# An antibody Fv against a NETI motif-containing protein

The binder covered a mostly β-strand surface of a NETI motif-containing protein from Bacillales, along with the edge of a helix and adjoining loops. The structures and binding outcomes described here were computed, and none came from an assay.

Target sequence: MRKRKEKQSDQPLKKKFIVGDHETLTQCLERMKREGYTPVRRTEKPIFRETSKGPACIGSQCILEGRRMP

Starting Fv: VH: EVQLQQSGPELVKPGASVKISCKASGYTFTSRKINWVKQSPEKSLEWIGEMLPSLEYVTYNQNFKAKATLTVDQSSSTAYMQLKSLTSEDSAVYYCAREGYDDDSDQFPGFDVWGTGTTVTVSS VL: DIQMTQSPASLSASVGATVTITCRTSENIEGQLAWYQQRQGKSPQLLVYAASNLADGVPSRFSGSGSGTQYSLKINSLQSEDVARYYCQHGVYSTFTFGGGTQLEIK

Folding the sequences together gives this model.
């Protein structure tokens, strides 16, 4: 009897998911699960923009690293 | 030195609850998943669930969803597992274990550090 | 669930021998398999991850191999300190099933 999940051999075993501008952390986690990934790491990267007084931090980008569940 | 120090042995009565602690040291607590494993003579090693502390993201083995609750206190670098409605079948050694991480590999890294173990004995 | 069949259940060999422990799975697990050693009264210790990668600090006389549904742990030049119970574990489908274990003894 076949299992419901299909093998996805073409997808990488590890993948980074950027939390989108109009996406919550929970929605990103759900998207990761739908693609067959479980989260293994969270990273916050600051976003800088050049100003007349040098670089200034204007926010951060959340990146979730996922491991594929083959 | 990376260590997972677990709380001491518990002798409890049927129907009670117990909360086991797992204090991490020697690494950044939030960077790795913590898993919980039951070791009993009947079923050997059984995976209970995993916790990614940075997200407080929990996944349970379906067989343990009604039995176990996984939490963390990030400020103390401590993971917890609560077991409820204890019966004699819950008598076992319980381990916490850190999931490994390998920057050079996309593959399952195994559980690279194990806790000291907590023996739970449910009185008959 | 993926079944894990570990063999033999127990084995006895002389110091210096080469032994092999086998883990078979009911489905292809794509090399997502780990091996653990548990000495009596101690916590398990990781030996091999991803089928063939030796964990840090593990002696080179241990090696893992296999693919698909069949995997092996090999111990060359068996030492007296290798007396332990050995477990395989898969890491697919957000579940982590362990094999039943293999008890290794010295003759």
């Amino acid at each position: 009897m076949r299992k419901r999940k299909e093998k996805q051999s073409d997808q990488p075993l590890k993948k980074k998911f950027i939390v989108g501008d109009h996406e919550t952390l929970t929605q990103c986690l759900e998207r990761m699960k739908r693609e067959g990934y479980t989260p293994v790491r969270r990273t916050e990267k600051p976003i800088f923009r050049e100003t007349s007084k040098g670089p200034a931090c204007i926010g951060s980008q959340c990146i979730l690293e996922g491991r594929r569940m083959p | 030195e990376v260590q997972l120090q677990q709380s001491g042995p518990e002798l409890v009565k049927p129907g009670a609850s117990v909360k086991i602690s797992c204090k991490a040291s020697g690494y950044t607590f939030t960077s790795r998943k913590i898993n919980w494993v039951k070791q009993s003579p009947e079923k050997s090693l059984e995976w209970i669930g995993e916790m990614l502390p940075s997200l407080e993201y929990v996944t349970y083995n379906q067989n343990f969803k009604a039995k176990a609750t996984l939490t963390v206190d990030q400020s103390s670098s401590t993971a917890y597992m609560q077991l409820k409605s204890l019966t004699s079948e819950d008598s076992a050694v319980y381990y916490c274990a850190r999931e490994g991480y390998d920057d050079d590999s996309d593959q399952f890294p195994g559980f690279d550090v194990w806790g000291t173990g907590t023996t739970v004995t449910v009185s008959s | 669930d993926i079944q894990m069949t570990q063999s033999p259940a127990s084995l006895s060999a002389s110091v210096g021998a080469t032994v092999t422990i086998t883990c078979r799975t009911s489905e292809n697990i794509e090399g997502q398999l780990a091996w653990y050693q548990q000495r009596q009264g101690k916590s398990p210790q990781l030996l091999v991850y991803a089928a063939s990668n030796l964990a840090d600090g593990v002696p080179s006389r241990f090696s893992g191999s296999g693919s698909g549904t069949q995997y092996s742990l090999k111990i060359n030049s068996l030492q007296s300190e290798d007396v332990a119970r050995y477990y395989c574990q898969h890491g697919v489908y957000s579940t982590f099933t362990f094999g039943g274990g293999t008890q290794l003894e010295i003759k």

Numbering runs sequentially along each chain. Binder residues carry HC or LC, for heavy or light chain, and all others belong to the target. Each step mutated the parent, meaning the best design so far. The starting Fv had no reliably modelled pose.

## CDR-H2 and the third loops

Step 1 combined HC Leu52→Trp, HC Tyr101→Val and LC Gly91→Asn, and the predicted effect on binding was unfavorable. Neither parent nor mutant settled into a dependable pose, so contacts offered no explanation.

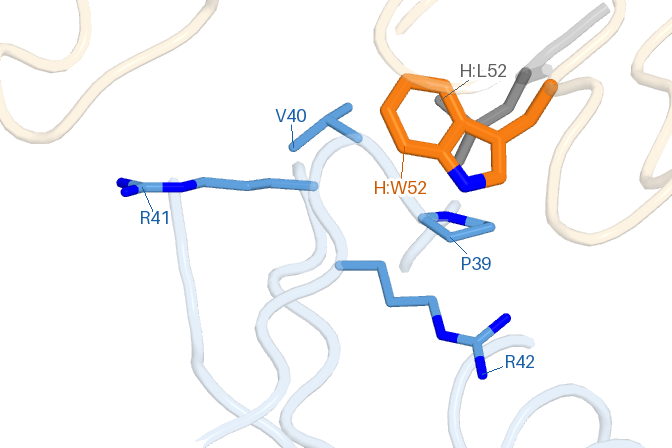
HC Leu52→Trp with target Pro39, Val40, Arg41 and Arg42; close-ups show the old side chain in gray, the new one in orange and target residues in blue. Only one of the repeated predictions is pictured each time, with dashes for its possible hydrogen bonds; the discussion ignores those that don't recur across predictions.

With HC Leu52→Phe and HC Tyr57→Arg in step 2, recognition was expected to deteriorate. The pose remained uncertain, and neither CDR-H2 mutation could be blamed individually.

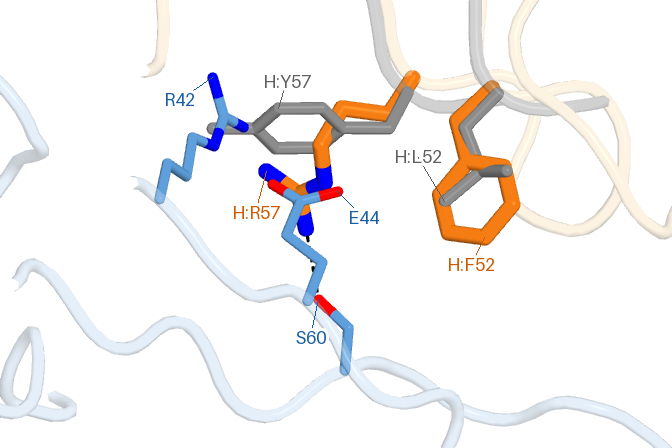
HC Tyr57→Arg and HC Leu52→Phe with Arg42, Glu44 and Ser60, the old binder laid onto the new pose.

The step 3 mutant, carrying HC Tyr57→Phe, LC Val92→Leu and LC Tyr93→Ser, was predicted to bind more avidly and became the parent. A credible pose emerged: HC Phe57 rested on Pro39, LC Ser93 lay against Pro70, and LC Leu92 grazed Leu13 and Arg68. Proline rings offer nonpolar surfaces for such packing, but the credit belonged to the three mutations together.

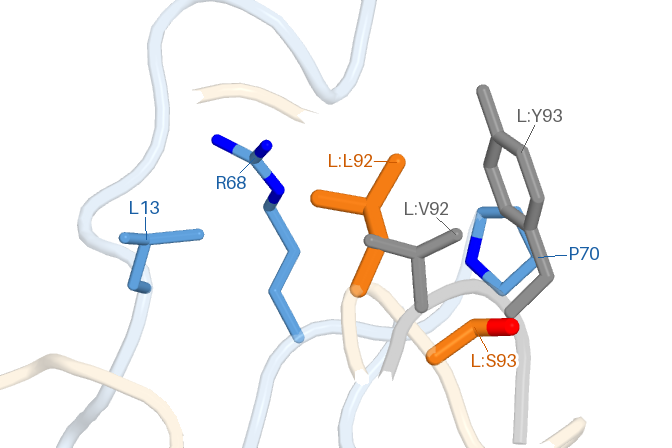
LC Tyr93→Ser and LC Val92→Leu with Leu13, Arg68 and Pro70, the old binder laid onto the new pose.

## Around the target's arginines

Step 4, HC Ser31→Asp in CDR-H1, probably gave a better binder, by prediction, and was carried forward. Serine had only brushed Arg41, whereas aspartate formed a salt bridge with it. Pairing that positive charge was the likely source of the gain.

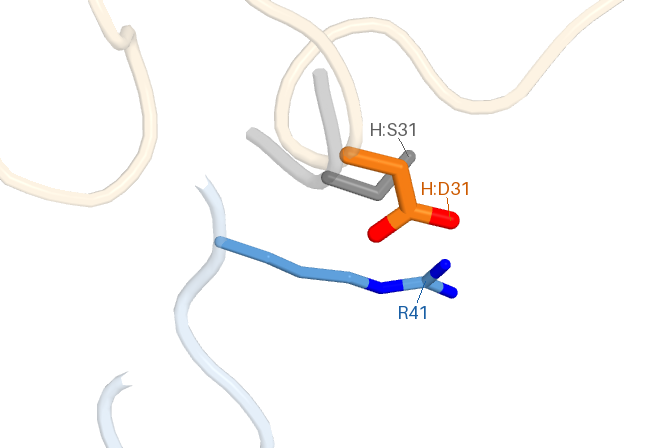
HC Ser31→Asp with Arg41.

In step 5, the computed effect of LC Asn28→Ser with LC Phe96→Tyr was roughly nil, and the parent stayed. The new hydroxyl on LC Tyr96 turned a faint contact with Arg67 into a hydrogen bond. However, LC Ser28 lost the asparagine's bond to the Glu6 backbone, and HC Lys33 lost its bond to the Pro39 backbone. Gain and losses may have cancelled.

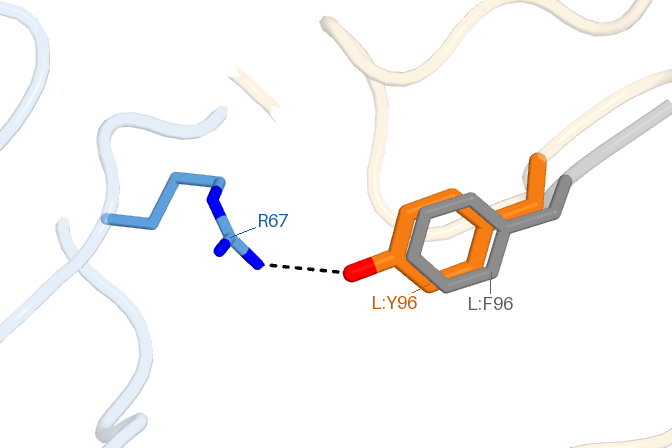
LC Phe96→Tyr with Arg67.

Step 6 introduced HC Gln107→Leu and HC Pro109→Asp, and modelled recognition deteriorated sharply. These CDR-H3 positions had made only glancing contacts, with Leu13 and Arg67 respectively, yet the mutant had no dependable pose. Removing the rigid proline may have disturbed the loop, although that mutation was not isolated.

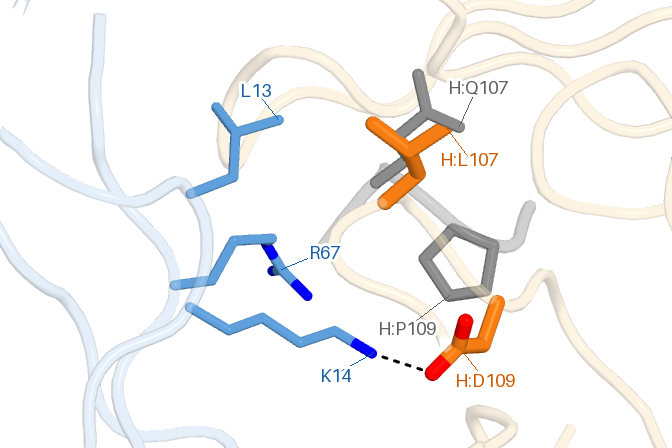
HC Gln107→Leu and HC Pro109→Asp with Leu13, Lys14 and Arg67.

The LC Glu30→Asp mutant of step 7 was expected to bind less avidly than the parent. In CDR-L1, glutamate had packed against Lys7 and formed a salt bridge with Arg68. Aspartate, one methylene shorter, paired with Lys7 instead. Keeping the charge was apparently insufficient without the reach to Arg68.

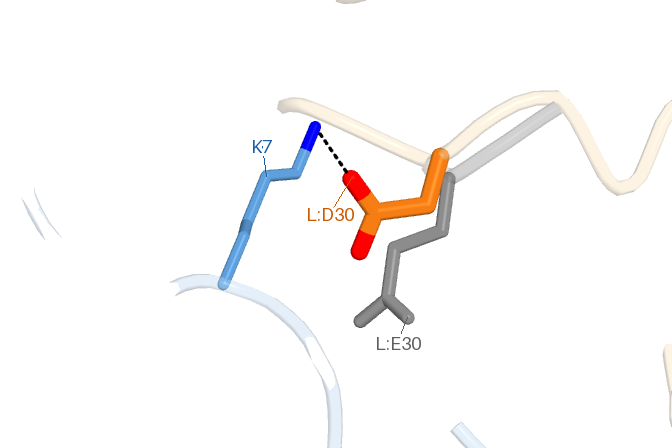
LC Glu30→Asp with Lys7, the old binder laid onto the new pose.

## The Pro39 strand and the loops facing Arg67

Step 8 brought together HC Phe57→Tyr, HC Pro109→Gln and LC Leu92→Val, probably a worse binder in the model. HC Tyr57 lay against Leu29 and Pro39 just as phenylalanine had. HC Gln109 lost the slight contact with Arg67, and LC Val92 still skimmed Arg68 but no longer Met69 or Pro70. These small losses did not identify a single cause.

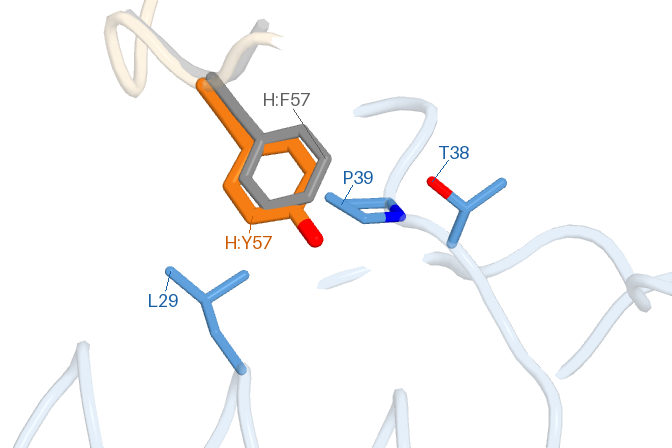
HC Phe57→Tyr with Leu29, Thr38 and Pro39.

For step 9, HC Leu52→Ile alone, the predicted effect was strongly unfavorable. Leucine had packed against Pro39 and Val40, while the mutant could not be placed reliably. Isoleucine is the same size but branches nearer the backbone, suggesting that shape mattered beyond hydrophobicity.

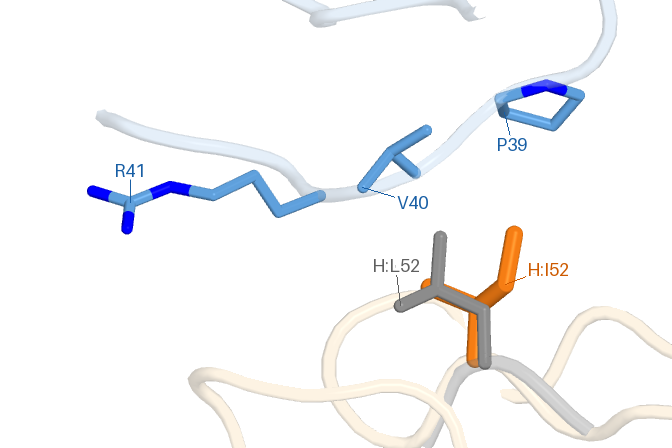
HC Leu52→Ile with Pro39, Val40 and Arg41.

With HC Ser105→Ala, HC Phe108→Met and LC Leu92→Thr in step 10, recognition was expected to weaken. HC Ala105 kept the hydrogen bond to Lys14, which used the binder's backbone. HC Met108 and LC Ser93 gained packing on Arg67, and HC Lys33 no longer sat near that like charge. Against this, LC Thr92 kept only a light touch on Pro70, HC Phe57 left Leu29, and HC Asp106 stopped packing on Lys14. The losses apparently weighed more.

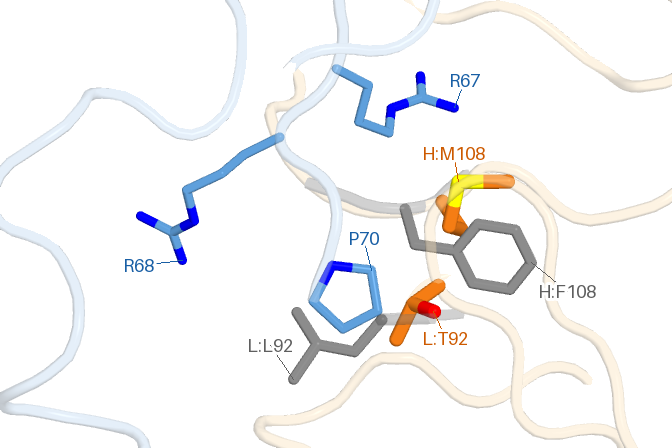
LC Leu92→Thr and HC Phe108→Met with Arg67, Arg68 and Pro70.

The step 11 mutant, with HC Leu52→Ile, LC Gly91→Ala and LC Phe96→Asn, was predicted to bind less avidly. Here isoleucine did pack against Pro39 and Val40, so it could occupy the site. LC Ala91 grazed Arg67 as glycine had, while LC Asn96 lost contact with it. Arg41 also switched its salt bridge from HC Asp31 to HC Asp103, further obscuring the cause.

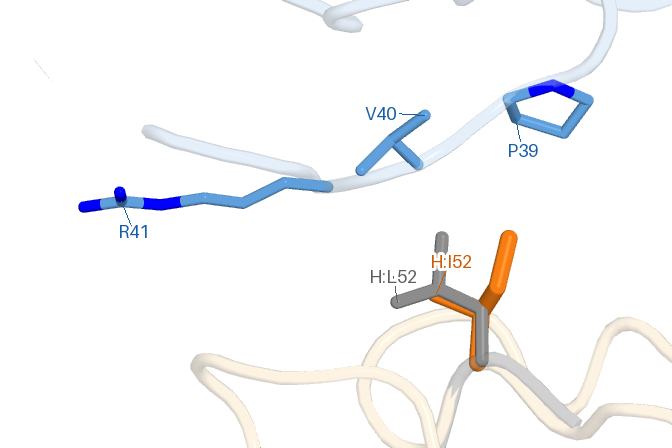
HC Leu52→Ile with Pro39, Val40 and Arg41.

## CDR-L1 and the target's N-terminal segment

Step 12, LC Asn28→Tyr, was computed to be probably neutral and was not kept. A hydrogen bond to the Glu6 backbone gave way to aromatic packing against Glu6 and Lys7. Together with step 5, this suggested a tolerant position.

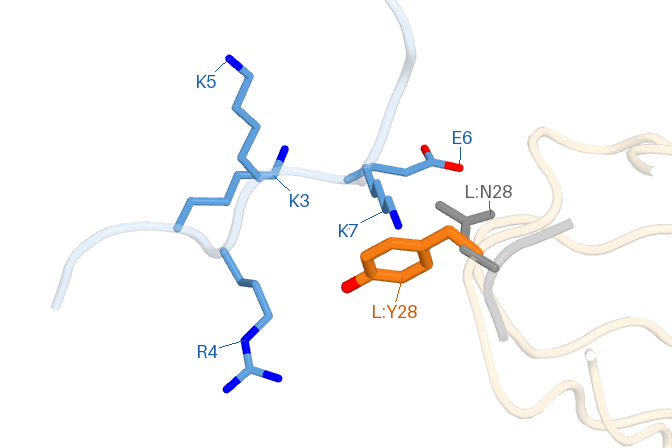
LC Asn28→Tyr with Lys3, Arg4, Lys5, Glu6 and Lys7.

The predicted effect of LC Glu30→Asn in step 13 was unfavorable. The shorter, neutral side chain held neither Lys7 nor Arg68. Nearby, LC Leu92 gained packing on Arg67 and LC Ser93 shifted from Pro70 to Met69, while HC Asp103 moved clear of Glu65. These adjustments did not compensate. Both replacements for LC Glu30 had lost Arg68, pointing to that salt bridge as the valuable contact.

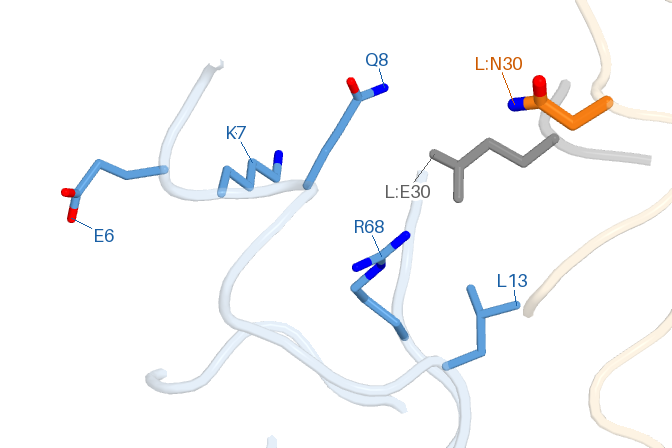
LC Glu30→Asn with Glu6, Lys7, Gln8, Leu13 and Arg68.

## CDR-H1 and its neighbors

With HC Lys33→Leu in step 14, modelled recognition improved greatly, and the mutant became the parent. Lysine had packed on Val40 and hydrogen-bonded to the Pro39 backbone, but its positive charge lay close to Arg67. Leucine kept the packing without the charge. The backbone of HC Asp31 gained a hydrogen bond to Arg41, while that of HC Asp102 lost one to Lys14. Relieving repulsion beside a nonpolar contact probably outweighed the bonds surrendered.

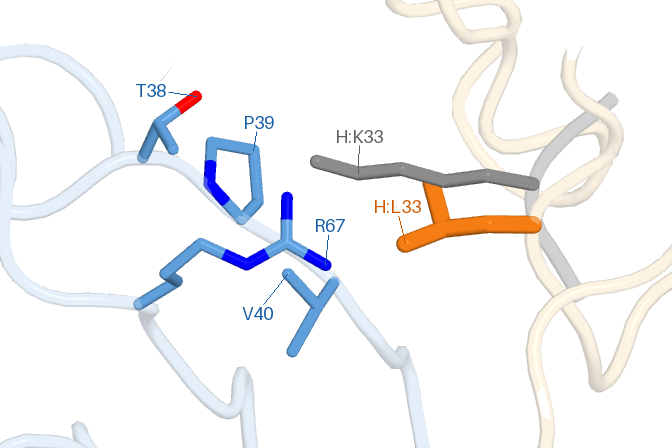
HC Lys33→Leu with Thr38, Pro39, Val40 and Arg67.

The step 15 mutant, HC Arg32→Asn with LC Ser94→Ala, was expected to bind more avidly and was carried forward. HC Arg32 had sat near the like-charged Arg41, which neutral asparagine merely brushed. LC Ala94 touched Pro70 as lightly as serine had, and HC Asp103 gained a salt bridge with Lys16. Reduced repulsion was again plausible, though neither mutation was tried alone.

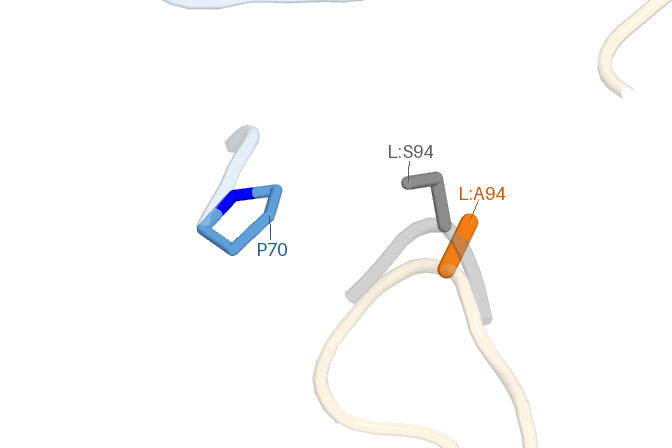
LC Ser94→Ala with Pro70.

Step 16 combined HC Leu55→Gly, HC Glu99→Tyr and HC Asp106→Asn, probably a much worse binder by prediction. Glycine abandoned leucine's packing against Leu25, Pro39, Arg42 and Leu64. Tyrosine traded the Arg67 salt bridge for packing on Val40, and asparagine only skimmed Leu13 and Lys14, where aspartate had packed. HC Asp31 lost its packing and backbone bond with Arg41, and HC Leu52 left Val40. New contacts with Arg42, Thr38 and Lys14 did not offset this broad disruption.

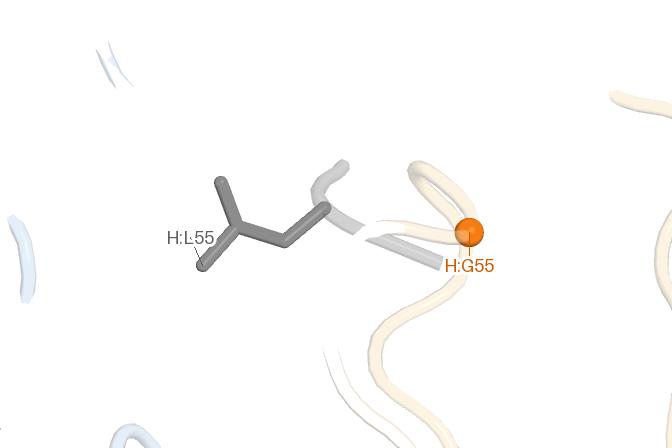
HC Leu55→Gly, the old binder laid onto the new pose, with no target residue close enough to draw.

In step 17, HC Asp31→Asn, HC Asp106→Tyr and LC Leu92→Gly had a strongly unfavorable predicted effect. HC Asn31 kept the packing and backbone bond with Arg41 but could not form the salt bridge. HC Tyr106 still lay against Leu13 and Lys14. LC Gly92 lost light contacts with Leu13 and Arg68, and LC Phe96 stopped packing on Arg67. Removing acids from a binder facing so many basic residues probably hurt, consistent with step 4, but the mutations could not be separated.

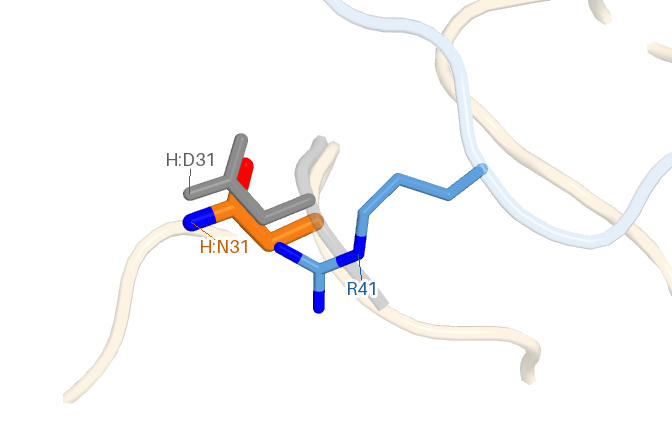
HC Asp31→Asn with Arg41.

## The whole interface

The best design came from step 15 and carried HC Ser31→Asp, HC Arg32→Asn, HC Lys33→Leu, HC Tyr57→Phe, LC Val92→Leu, LC Tyr93→Ser and LC Ser94→Ala. It was predicted to bind far better than the starting Fv, with a confidently modelled interface.

Final Fv: VH: EVQLQQSGPELVKPGASVKISCKASGYTFTDNLINWVKQSPEKSLEWIGEMLPSLEFVTYNQNFKAKATLTVDQSSSTAYMQLKSLTSEDSAVYYCAREGYDDDSDQFPGFDVWGTGTTVTVSS VL: DIQMTQSPASLSASVGATVTITCRTSENIEGQLAWYQQRQGKSPQLLVYAASNLADGVPSRFSGSGSGTQYSLKINSLQSEDVARYYCQHGLSATFTFGGGTQLEIK

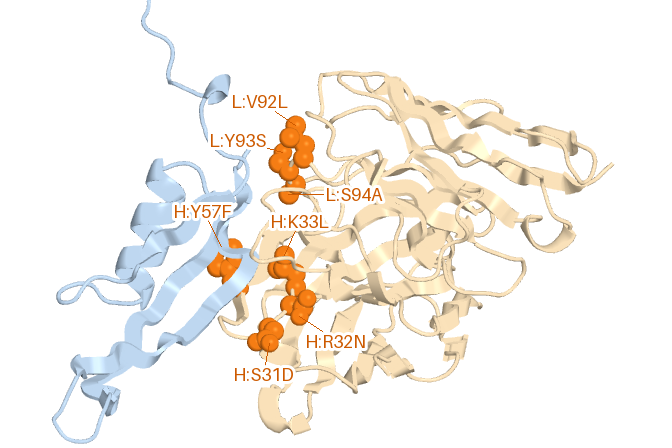
The final complex, with the target in pale blue, the binder in pale orange and side chains that differ from the start as orange spheres.

The predictions favored acidic side chains facing the target's basic residues. Single mutations supported HC Asp31 at Arg41 and the long LC Glu30 at Arg68. The final model also paired HC Glu50 and HC Glu99 with Arg67, and HC Asp103 with Lys16. HC Tyr101 packed on Arg41 and hydrogen-bonded to Glu65.

Around Pro39 and Val40, the predictions favored nonpolar packing from HC Leu33, HC Leu52, HC Leu55 and HC Phe57, with the firmest evidence for the first two. They argued against positive charge at HC 33 and probably HC 32, against β-branching at HC 52, and against shortening or neutralizing LC Glu30. Replacing HC Pro109 or stripping side chains down to glycine also fared poorly, though only in combinations.